A tryptophan on a helix, set beside an exposed β-strand, is the landmark of this site on the UPF0102 protein AU468_06085 from Alkalispirochaeta. A 69-residue minibinder was varied against it, each round starting from the best design so far, called the working design. All structures and outcomes here were predicted computationally, and none has been tested in the laboratory.

Target sequence: MKSTHRKGQEGEARAVAWLEEKGCQILARNFRCRAGEVDIVGEEGGTILFVEVKAWRVFPEDALERALGPRKQGRITGAARVFLQKNPQFRDRSLRFDVICIDQGAGTVRHIQGAFEAACPE

Starting binder sequence: DRRIKRVVIEIVPLGGGDVDVFQRLFNKDGELLYEVELEVPDANPRKMRAVFQFLRMVLEFFLRMERQQ

This is the structural model for those sequences.
Amino acid sequence: MKSTHRKGQEGEARAVAWLEEKGCQILARNFRCRAGEVDIVGEEGGTILFVEVKAWRVFPEDALERALGPRKQGRITGAARVFLQKNPQFRDRSLRFDVICIDQGAGTVRHIQGAFEAACPE
Amino acid sequence: DRRIKRVVIEIVPLGGGDVDVFQRLFNKDGELLYEVELEVPDANPRKMRAVFQFLRMVLEFFLRMERQQ
């Protein structure tokens, strides 16, 4: 149990380190609500980032469908909407939705910035 | 316009054998639609081949999404 949980946290930890190296401030991790979930919420240069993290030792052929398919976009958008409702100080900020894919075999980071657009009206 | 018309790949040596790779997708008006950044520590031909395979997968995904709109 701990080893499986620890491995998921290791992929997220790499994504956090990557974002922090680029000057992103981490606002929340593993934000979940009834409307959805998002792995990392961050702030970079006045923009609020909602980041999905996927980590694989071998990338499946449908990796991007799993990370960016319409259902996943809906879950991330739902979580973002709730996050902004609970944190009204950010409601007027620009938003960006990103995916970070971690190649656990090679240890490399693959960052897709602005992977989709969503309306998150207040 | 969200249709992809130009793809630019930039390879940036970082020193010490490390490489950053960017893929930028633009519409007909030169506006940036999507950007992918990859960090490749201790780059070699095998790692770069995997990088380009991933970039192809990303481009194909966005072209499929474009077609479904």
């Amino acid at each position: 149990m701990k080893s499986t949980h620890r491995k998921g946290q290791e992929g997220e930890a790499r994504a956090v380190a990557w974002l922090e190296e680029k000057g992103c401030q981490i606002l929340a991790r593993n934000f979940r609500c009834r409307a959805g979930e998002v792995d990392i919420v961050g702030e970079e240069g006045g923009t609020i980032l909602f980041v999905e993290v996927k980590a694989w030792r071998v990338f499946p052929e449908d990796a991007l469908e799993r990370a960016l398919g319409p259902r996943k976009q809906g879950r991330i958008t739902g979580a973002a909407r709730v996050f902004l409702q609970k944190n009204p100080q950010f409601r007027d900020r620009s938003l960006r939705f990103d995916v970070i894919c971690i190649d656990q075999g090679a240890g490399t980071v693959r960052h897709i910035q602005g992977a989709f657009e969503a309306a998150c009206p207040e | 316009d969200r249709r992809i018309k130009r793809v630019v790949i930039e390879i940036v040596p970082l020193g010490g054998g490390d490489v950053d790779v960017f893929q930028r997708l633009f519409n007909k008006d030169g506006e940036l639609l999507y950007e992918v950044e990859l960090e490749v520590p201790d780059a070699n031909p095998r790692k770069m081949r995997a990088v380009f395979q991933f970039l192809r997968m990303v481009l194909e995904f966005f072209l499929r999404m474009e077609r479904q709109q």

At the start, the binder's third strand paired with the target's strand, with backbone hydrogen bonds from E35, E37 and E39 to target Q113, H111 and V109, respectively. Binder E37 and E39 also lay against the tryptophan, target W18. The binder's helix brought F54, M57, V58, F61 and F62 to a largely nonpolar surface that included target F59, L64, L68 and I112.

## Round 1: position 39

E39T, in the binder's third strand, left predicted binding about the same. Glutamate had rested against target W18 and made a backbone hydrogen bond to V109, whereas threonine only grazed W18, T108 and V109. This suggested that the glutamate's contacts contributed little overall. The mutation was not kept.

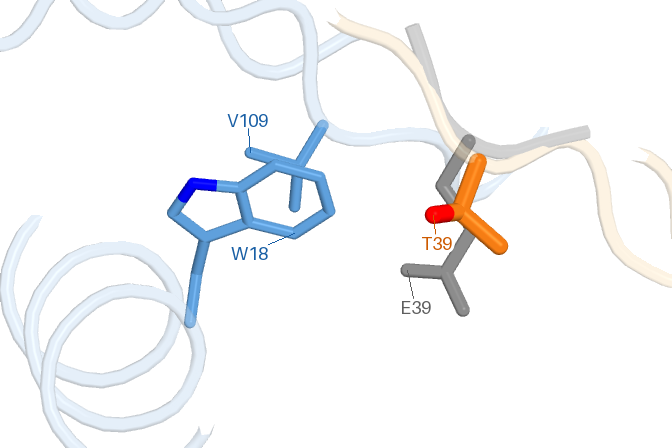
Binder mutation E39T near target W18 and V109, with the old side chain gray, the new one orange and target residues blue. Throughout, dashed lines are the polar contacts of just the one model drawn; the text counts only contacts that most of the models share.

## Round 2: positions 61, 62 and 64

Together, F61L, F62I and R64D were predicted to bind far worse. In the binder's helix, F61 had covered target L64, E65 and L68, F62 had met I112 and A115, and R64 had lightly touched E65. The variant could not be placed reliably. Smaller side chains may have left the nonpolar surface underfilled, or aspartate may have been repelled by target E65, but the causes could not be separated. The working design stood.

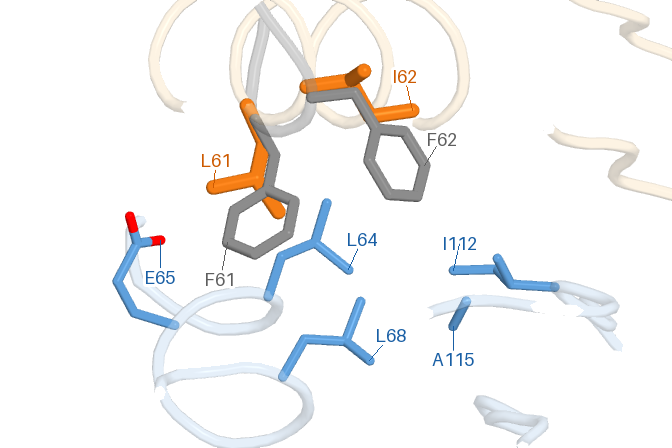
F61L and F62I, with the variant overlaid on the earlier design's pose, beside target L64, E65, L68, I112 and A115.

## Round 3: positions 39, 54 and 61

The combination of E39R, F54M and F61W underperformed badly in silico and was dropped. It reversed a charge beside target W18, removed the helix ring that lay against target F59 and R110, and enlarged the ring over target L64 and L68. With no dependable model of the complex, no single mutation could be blamed.

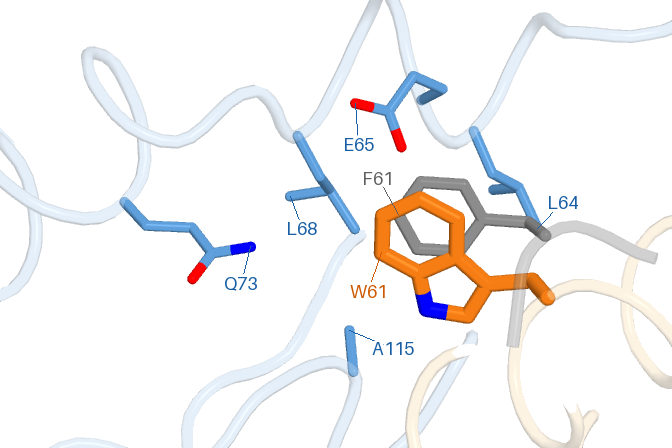
F61W with target L64, E65, L68, Q73 and A115.

## Round 4: position 38

L38V had a positive predicted effect and entered the working design. Valine sat against target R110, as leucine had, while binder F54 gained contact with target I112. Valine's β-branched shape suits a strand, and its smaller size may have let the helix settle closer to the target.

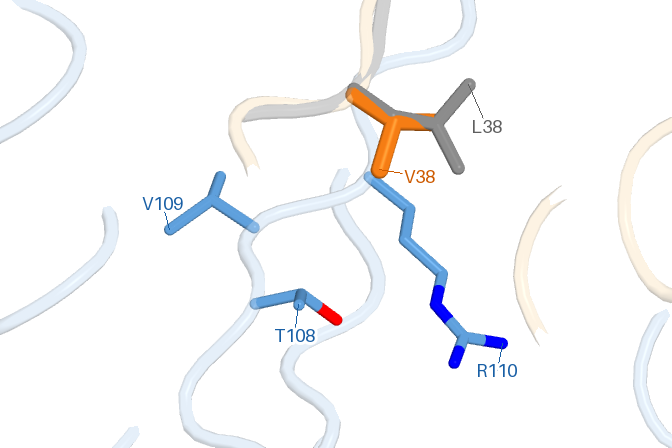
L38V beside target T108, V109 and R110.

## Round 5: positions 36, 47 and 62

V36Y, K47M and F62W together were expected to reduce affinity sharply. Binder V36 in the strand and F62 in the helix had both touched target I112, while K47 had only brushed A106. No trustworthy binding arrangement emerged. Two larger side chains around the same isoleucine may have crowded it, though neither was tested alone. None of the three was retained.

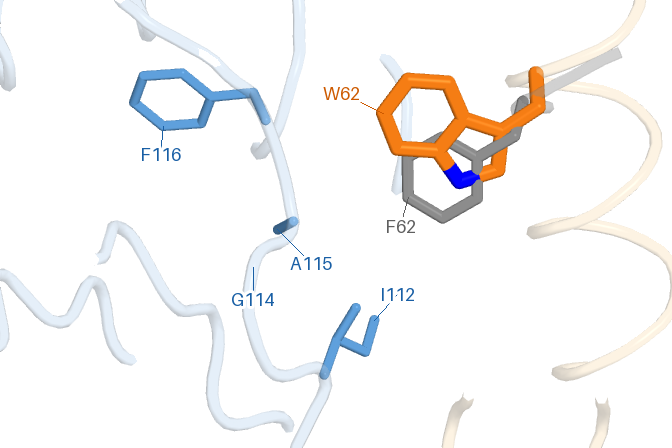
F62W with target I112, G114, A115 and F116.

## Round 6: position 61

With F61Y, the binder was predicted to bind better. Tyrosine kept the ring's contact with target L64 and L68, gave up that with E65, and added hydrogen bonds to Q73 and the backbone of A115. A ring tipped with a hydroxyl plausibly suits a nonpolar patch with polar groups at its rim.

Elsewhere, binder E35 gained a hydrogen bond to target Q113, K47 gained one to the A106 backbone, and V40 met T108. Binder R64 lost a salt bridge to target E65, and R2 lost its packing against E117. Y61 was carried forward.

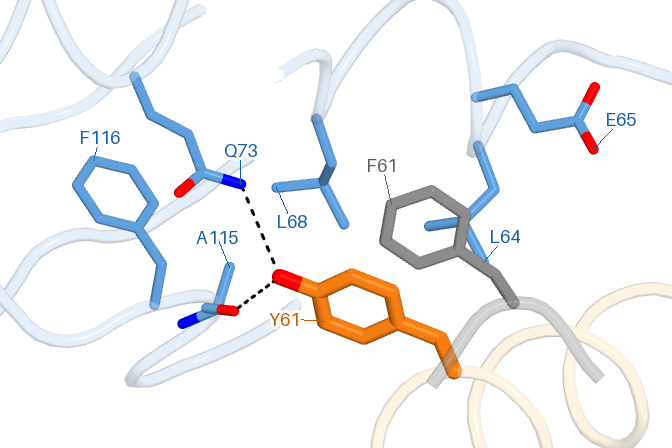
F61Y among target L64, E65, L68, Q73, A115 and F116.

## Round 7: positions 35, 39 and 62

A variant carrying E35Q, E39G and F62H outperformed the working design in silico and replaced it. Binder Q35 kept its backbone pairing with target Q113 but lost the additional hydrogen bond. G39 still paired with target V109, with no side chain to reach W18. H62 only skimmed target G114 and A115, where phenylalanine had leaned on I112 and A115.

Binder E37 gained packing against target K22 and F54 against C101, while Y61 lost its bond to A115. These shifts did not clearly explain the gain, which belonged to the set as a whole. They did show that strand pairing could survive without a side chain at 39.

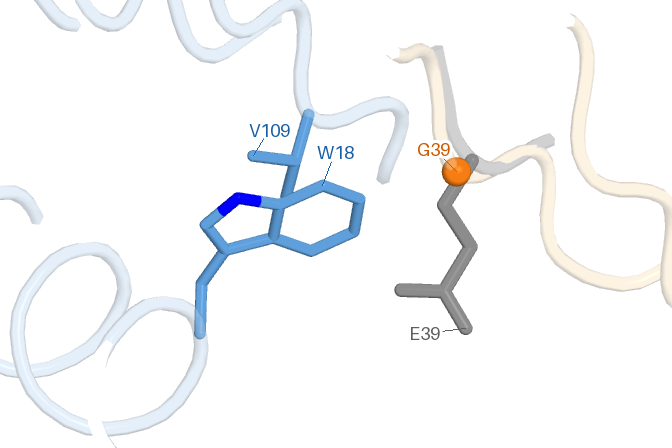
E39G beside target W18 and V109.

## Round 8: position 62

The predicted effect of H62Y was neutral. Tyrosine reached from the helix to hydrogen-bond with the target's A115 backbone, which histidine had hardly contacted, and binder Y61 and R64 regained their interactions with target E65. However, Y61 lost its bond to target Q73, and V58 lost contact with I112. Gains and losses may have cancelled, and histidine stayed.

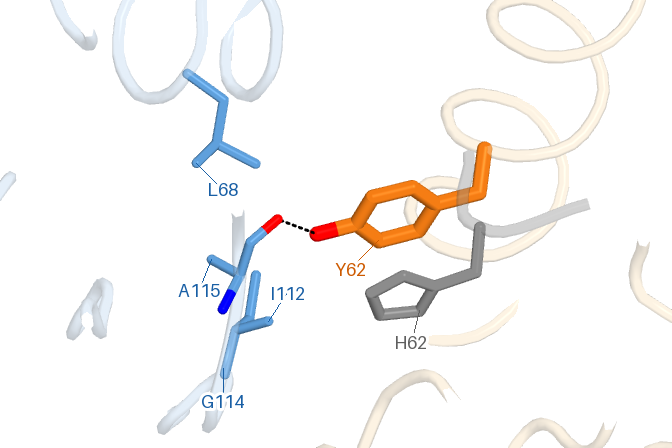
H62Y with target L68, I112, G114 and A115.

## Round 9: position 57

M57A was expected neither to enhance nor to reduce affinity appreciably. Methionine had lain against target L64, which alanine scarcely reached. That contact appeared dispensable, perhaps because binder V58 and Y61 also covered the leucine. The working design kept methionine.

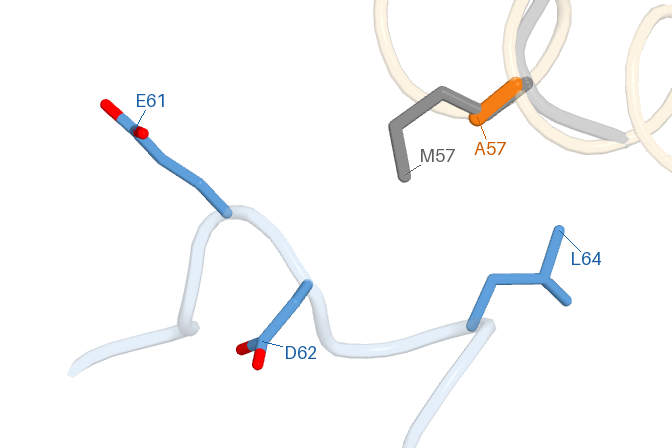
M57A near target E61, D62 and L64.

## Round 10: positions 34, 37 and 57

Y34R, E37D and M57N were jointly expected to enhance affinity, and all three were adopted. In the binder's strand, Y34 had made only glancing contacts, whereas arginine formed a salt bridge with target E117 and a hydrogen bond to the G114 backbone. The shorter D37 gave up packing against target W18 and K22, but kept the K22 salt bridge and H111 backbone pairing and added a hydrogen bond to Q113.

In the helix, N57 made little contact with target E61 or L64. Binder V40 and P41 also lost contact with target T108, and F54 with C101. The new polar links along the strand offered a plausible explanation, although no mutation was isolated.

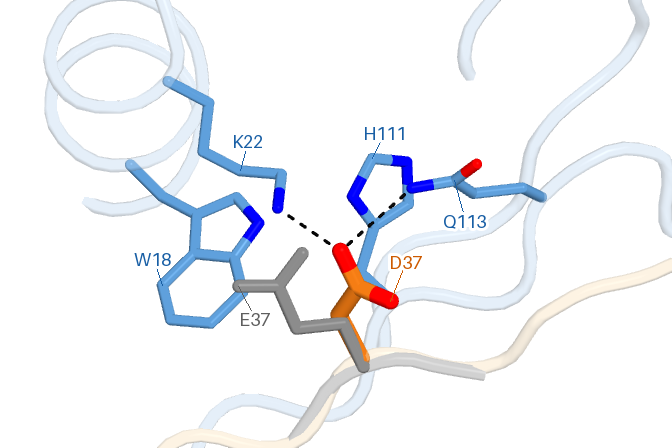
E37D with target W18, K22, H111 and Q113.

## Round 11: positions 35, 47 and 57

Combining Q35F, K47T and N57Y gave a negative predicted effect. Binder F35 added packing against target Q113, and Y57 lay across target D62, L64 and E65, hydrogen-bonding to the last two. T47, however, lost lysine's bond to the A106 backbone.

Binder R34 traded its salt bridge with target E117 for contacts with A115, D37 lost its bond to Q113, and V58 left L64. The new contacts, including a salt bridge from binder D20 to target K22, apparently did not make up for those displaced. The set was discarded.

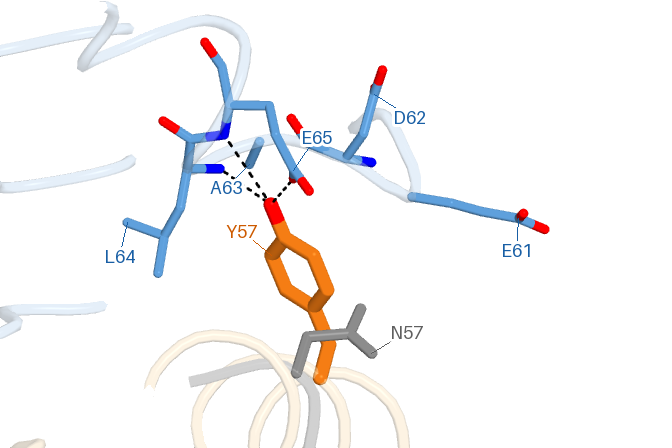
N57Y beside target E61, D62, A63, L64 and E65.

## Round 12: position 35

On its own, Q35Y was predicted to bind worse and was not kept. Tyrosine preserved the backbone pairing and added packing against target Q113. Binder R34 and N57 gained bonds to the backbone of target A115 and E61, respectively, but the R34 salt bridge to E117 and the D37 bond to Q113 disappeared. The same two losses had accompanied F35, suggesting that a ring here disturbs its neighbors' polar contacts.

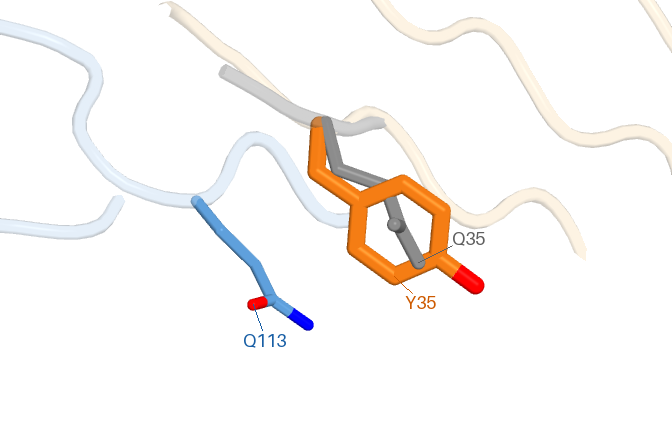
Q35Y beside target Q113.

## Round 13: position 38

V38F fell far short in silico, so valine remained. Valine had fitted against target R110, while the phenylalanine variant yielded no convincing complex. Since leucine had also done less well than valine, limited room at this strand position was a reasonable inference.

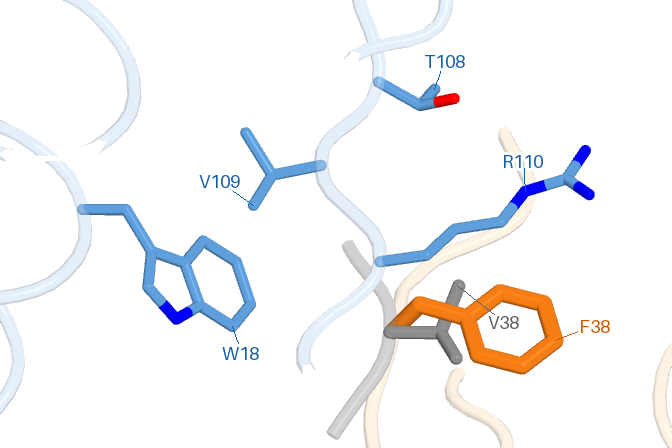
V38F with target W18, T108, V109 and R110.

## Round 14: positions 2, 37 and 54

The predicted effect of R2M, D37T and F54E was strongly negative. M2, in a binder loop, lost the salt bridge to target E117 and found no lasting partner. T37 kept its bonds to target H111 and Q113 and touched W18, but lost the K22 salt bridge. E54 retained contact with target R110 while losing F59 and I112.

Binder D20 picked up target K22, and Q35 and V40 gained some packing. Lost charge pairs and a carboxylate facing a nonpolar surface could each have contributed to the drop. The working design was unchanged.

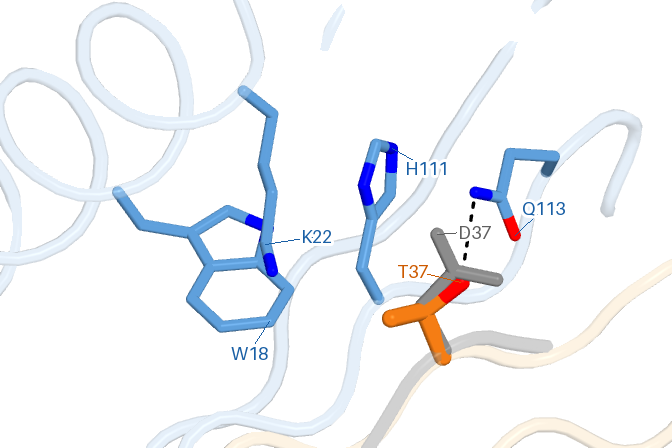
D37T with target W18, K22, H111 and Q113.

## Round 15: position 38

V38N was expected to reduce affinity and was set aside. Asparagine still lay against target R110, and binder A50 gained a backbone hydrogen bond to that arginine, so the contacts did not explain the decline. Asparagine is polar and less suited to strands than valine, which suggested that small size alone was not enough.

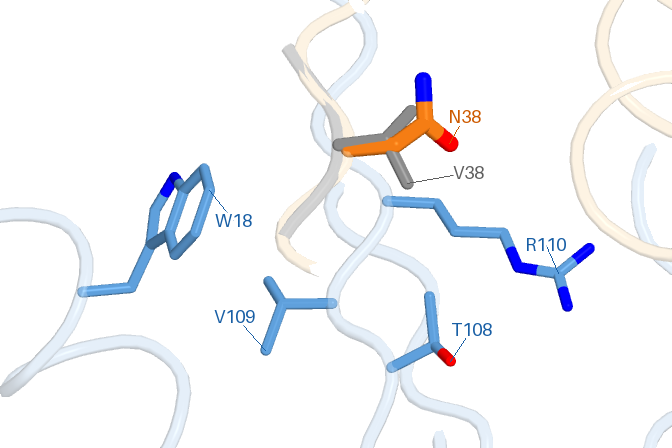
V38N with target W18, T108, V109 and R110.

## Round 16: positions 40, 51 and 54

With V40A, V51F and F54Y, the binder was predicted to bind much worse, and the set was rejected. Binder V40 in the strand had only grazed target T108, and V51 in the helix had grazed T108 and R110. F54 had nestled against target F59, R110 and I112. The variant's placement was too uncertain to interpret. Added bulk at 51 or a buried hydroxyl at 54 might have interfered, but neither was tested separately.

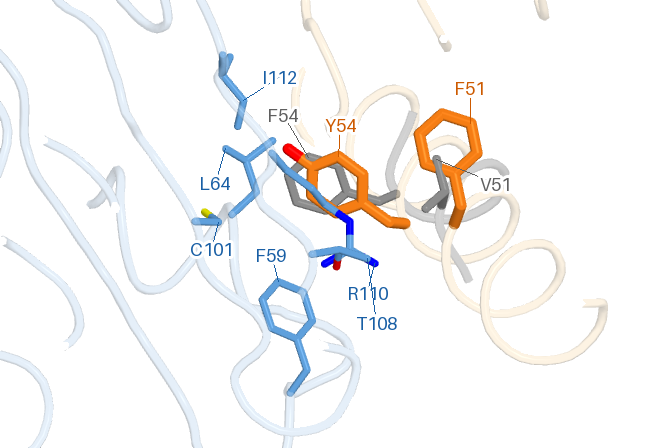
F54Y and V51F with target F59, L64, C101, T108, R110 and I112.

## What this target wants from a binder

The best design overall came from round 10. It carried Y34R, E35Q, E37D, L38V, E39G, M57N, F61Y and F62H, had a confidently modelled interface, and was predicted to bind far better than the starting design.

Final binder sequence: DRRIKRVVIEIVPLGGGDVDVFQRLFNKDGELLRQVDVGVPDANPRKMRAVFQFLRNVLEYHLRMERQQ

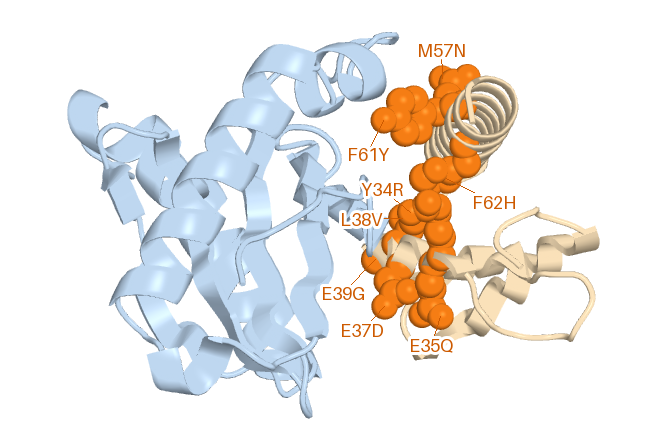
The whole final complex, with the target pale blue, the binder pale orange and side chains that differ from the start as orange spheres.

The predictions favored a binder strand paired through positions 35, 37 and 39 with the backbone of target Q113, H111 and V109. Along it, they favored a small, β-branched, nonpolar residue at 38 against target R110, and the best design kept V36 against I112. Its charges complemented the target's, with R2 and R34 facing E117 and D37 facing K22, though these pairs were never tested singly.

On the helix, the predictions favored tyrosine at 61, covering target L64 and L68 while bonding to Q73. Binder F54 lay against target F59, R110 and I112, V58 against L64, and K47 bonded to the A106 backbone. Every variant replacing F54 fared far worse, but each carried other mutations too.

Positions 39, 57 and 62 tolerated some variation, and the best design did without close packing against target W18. The predictions argued against a ring at 35, against bulky or polar residues at 38, and against adding contacts at the expense of the strand's polar links.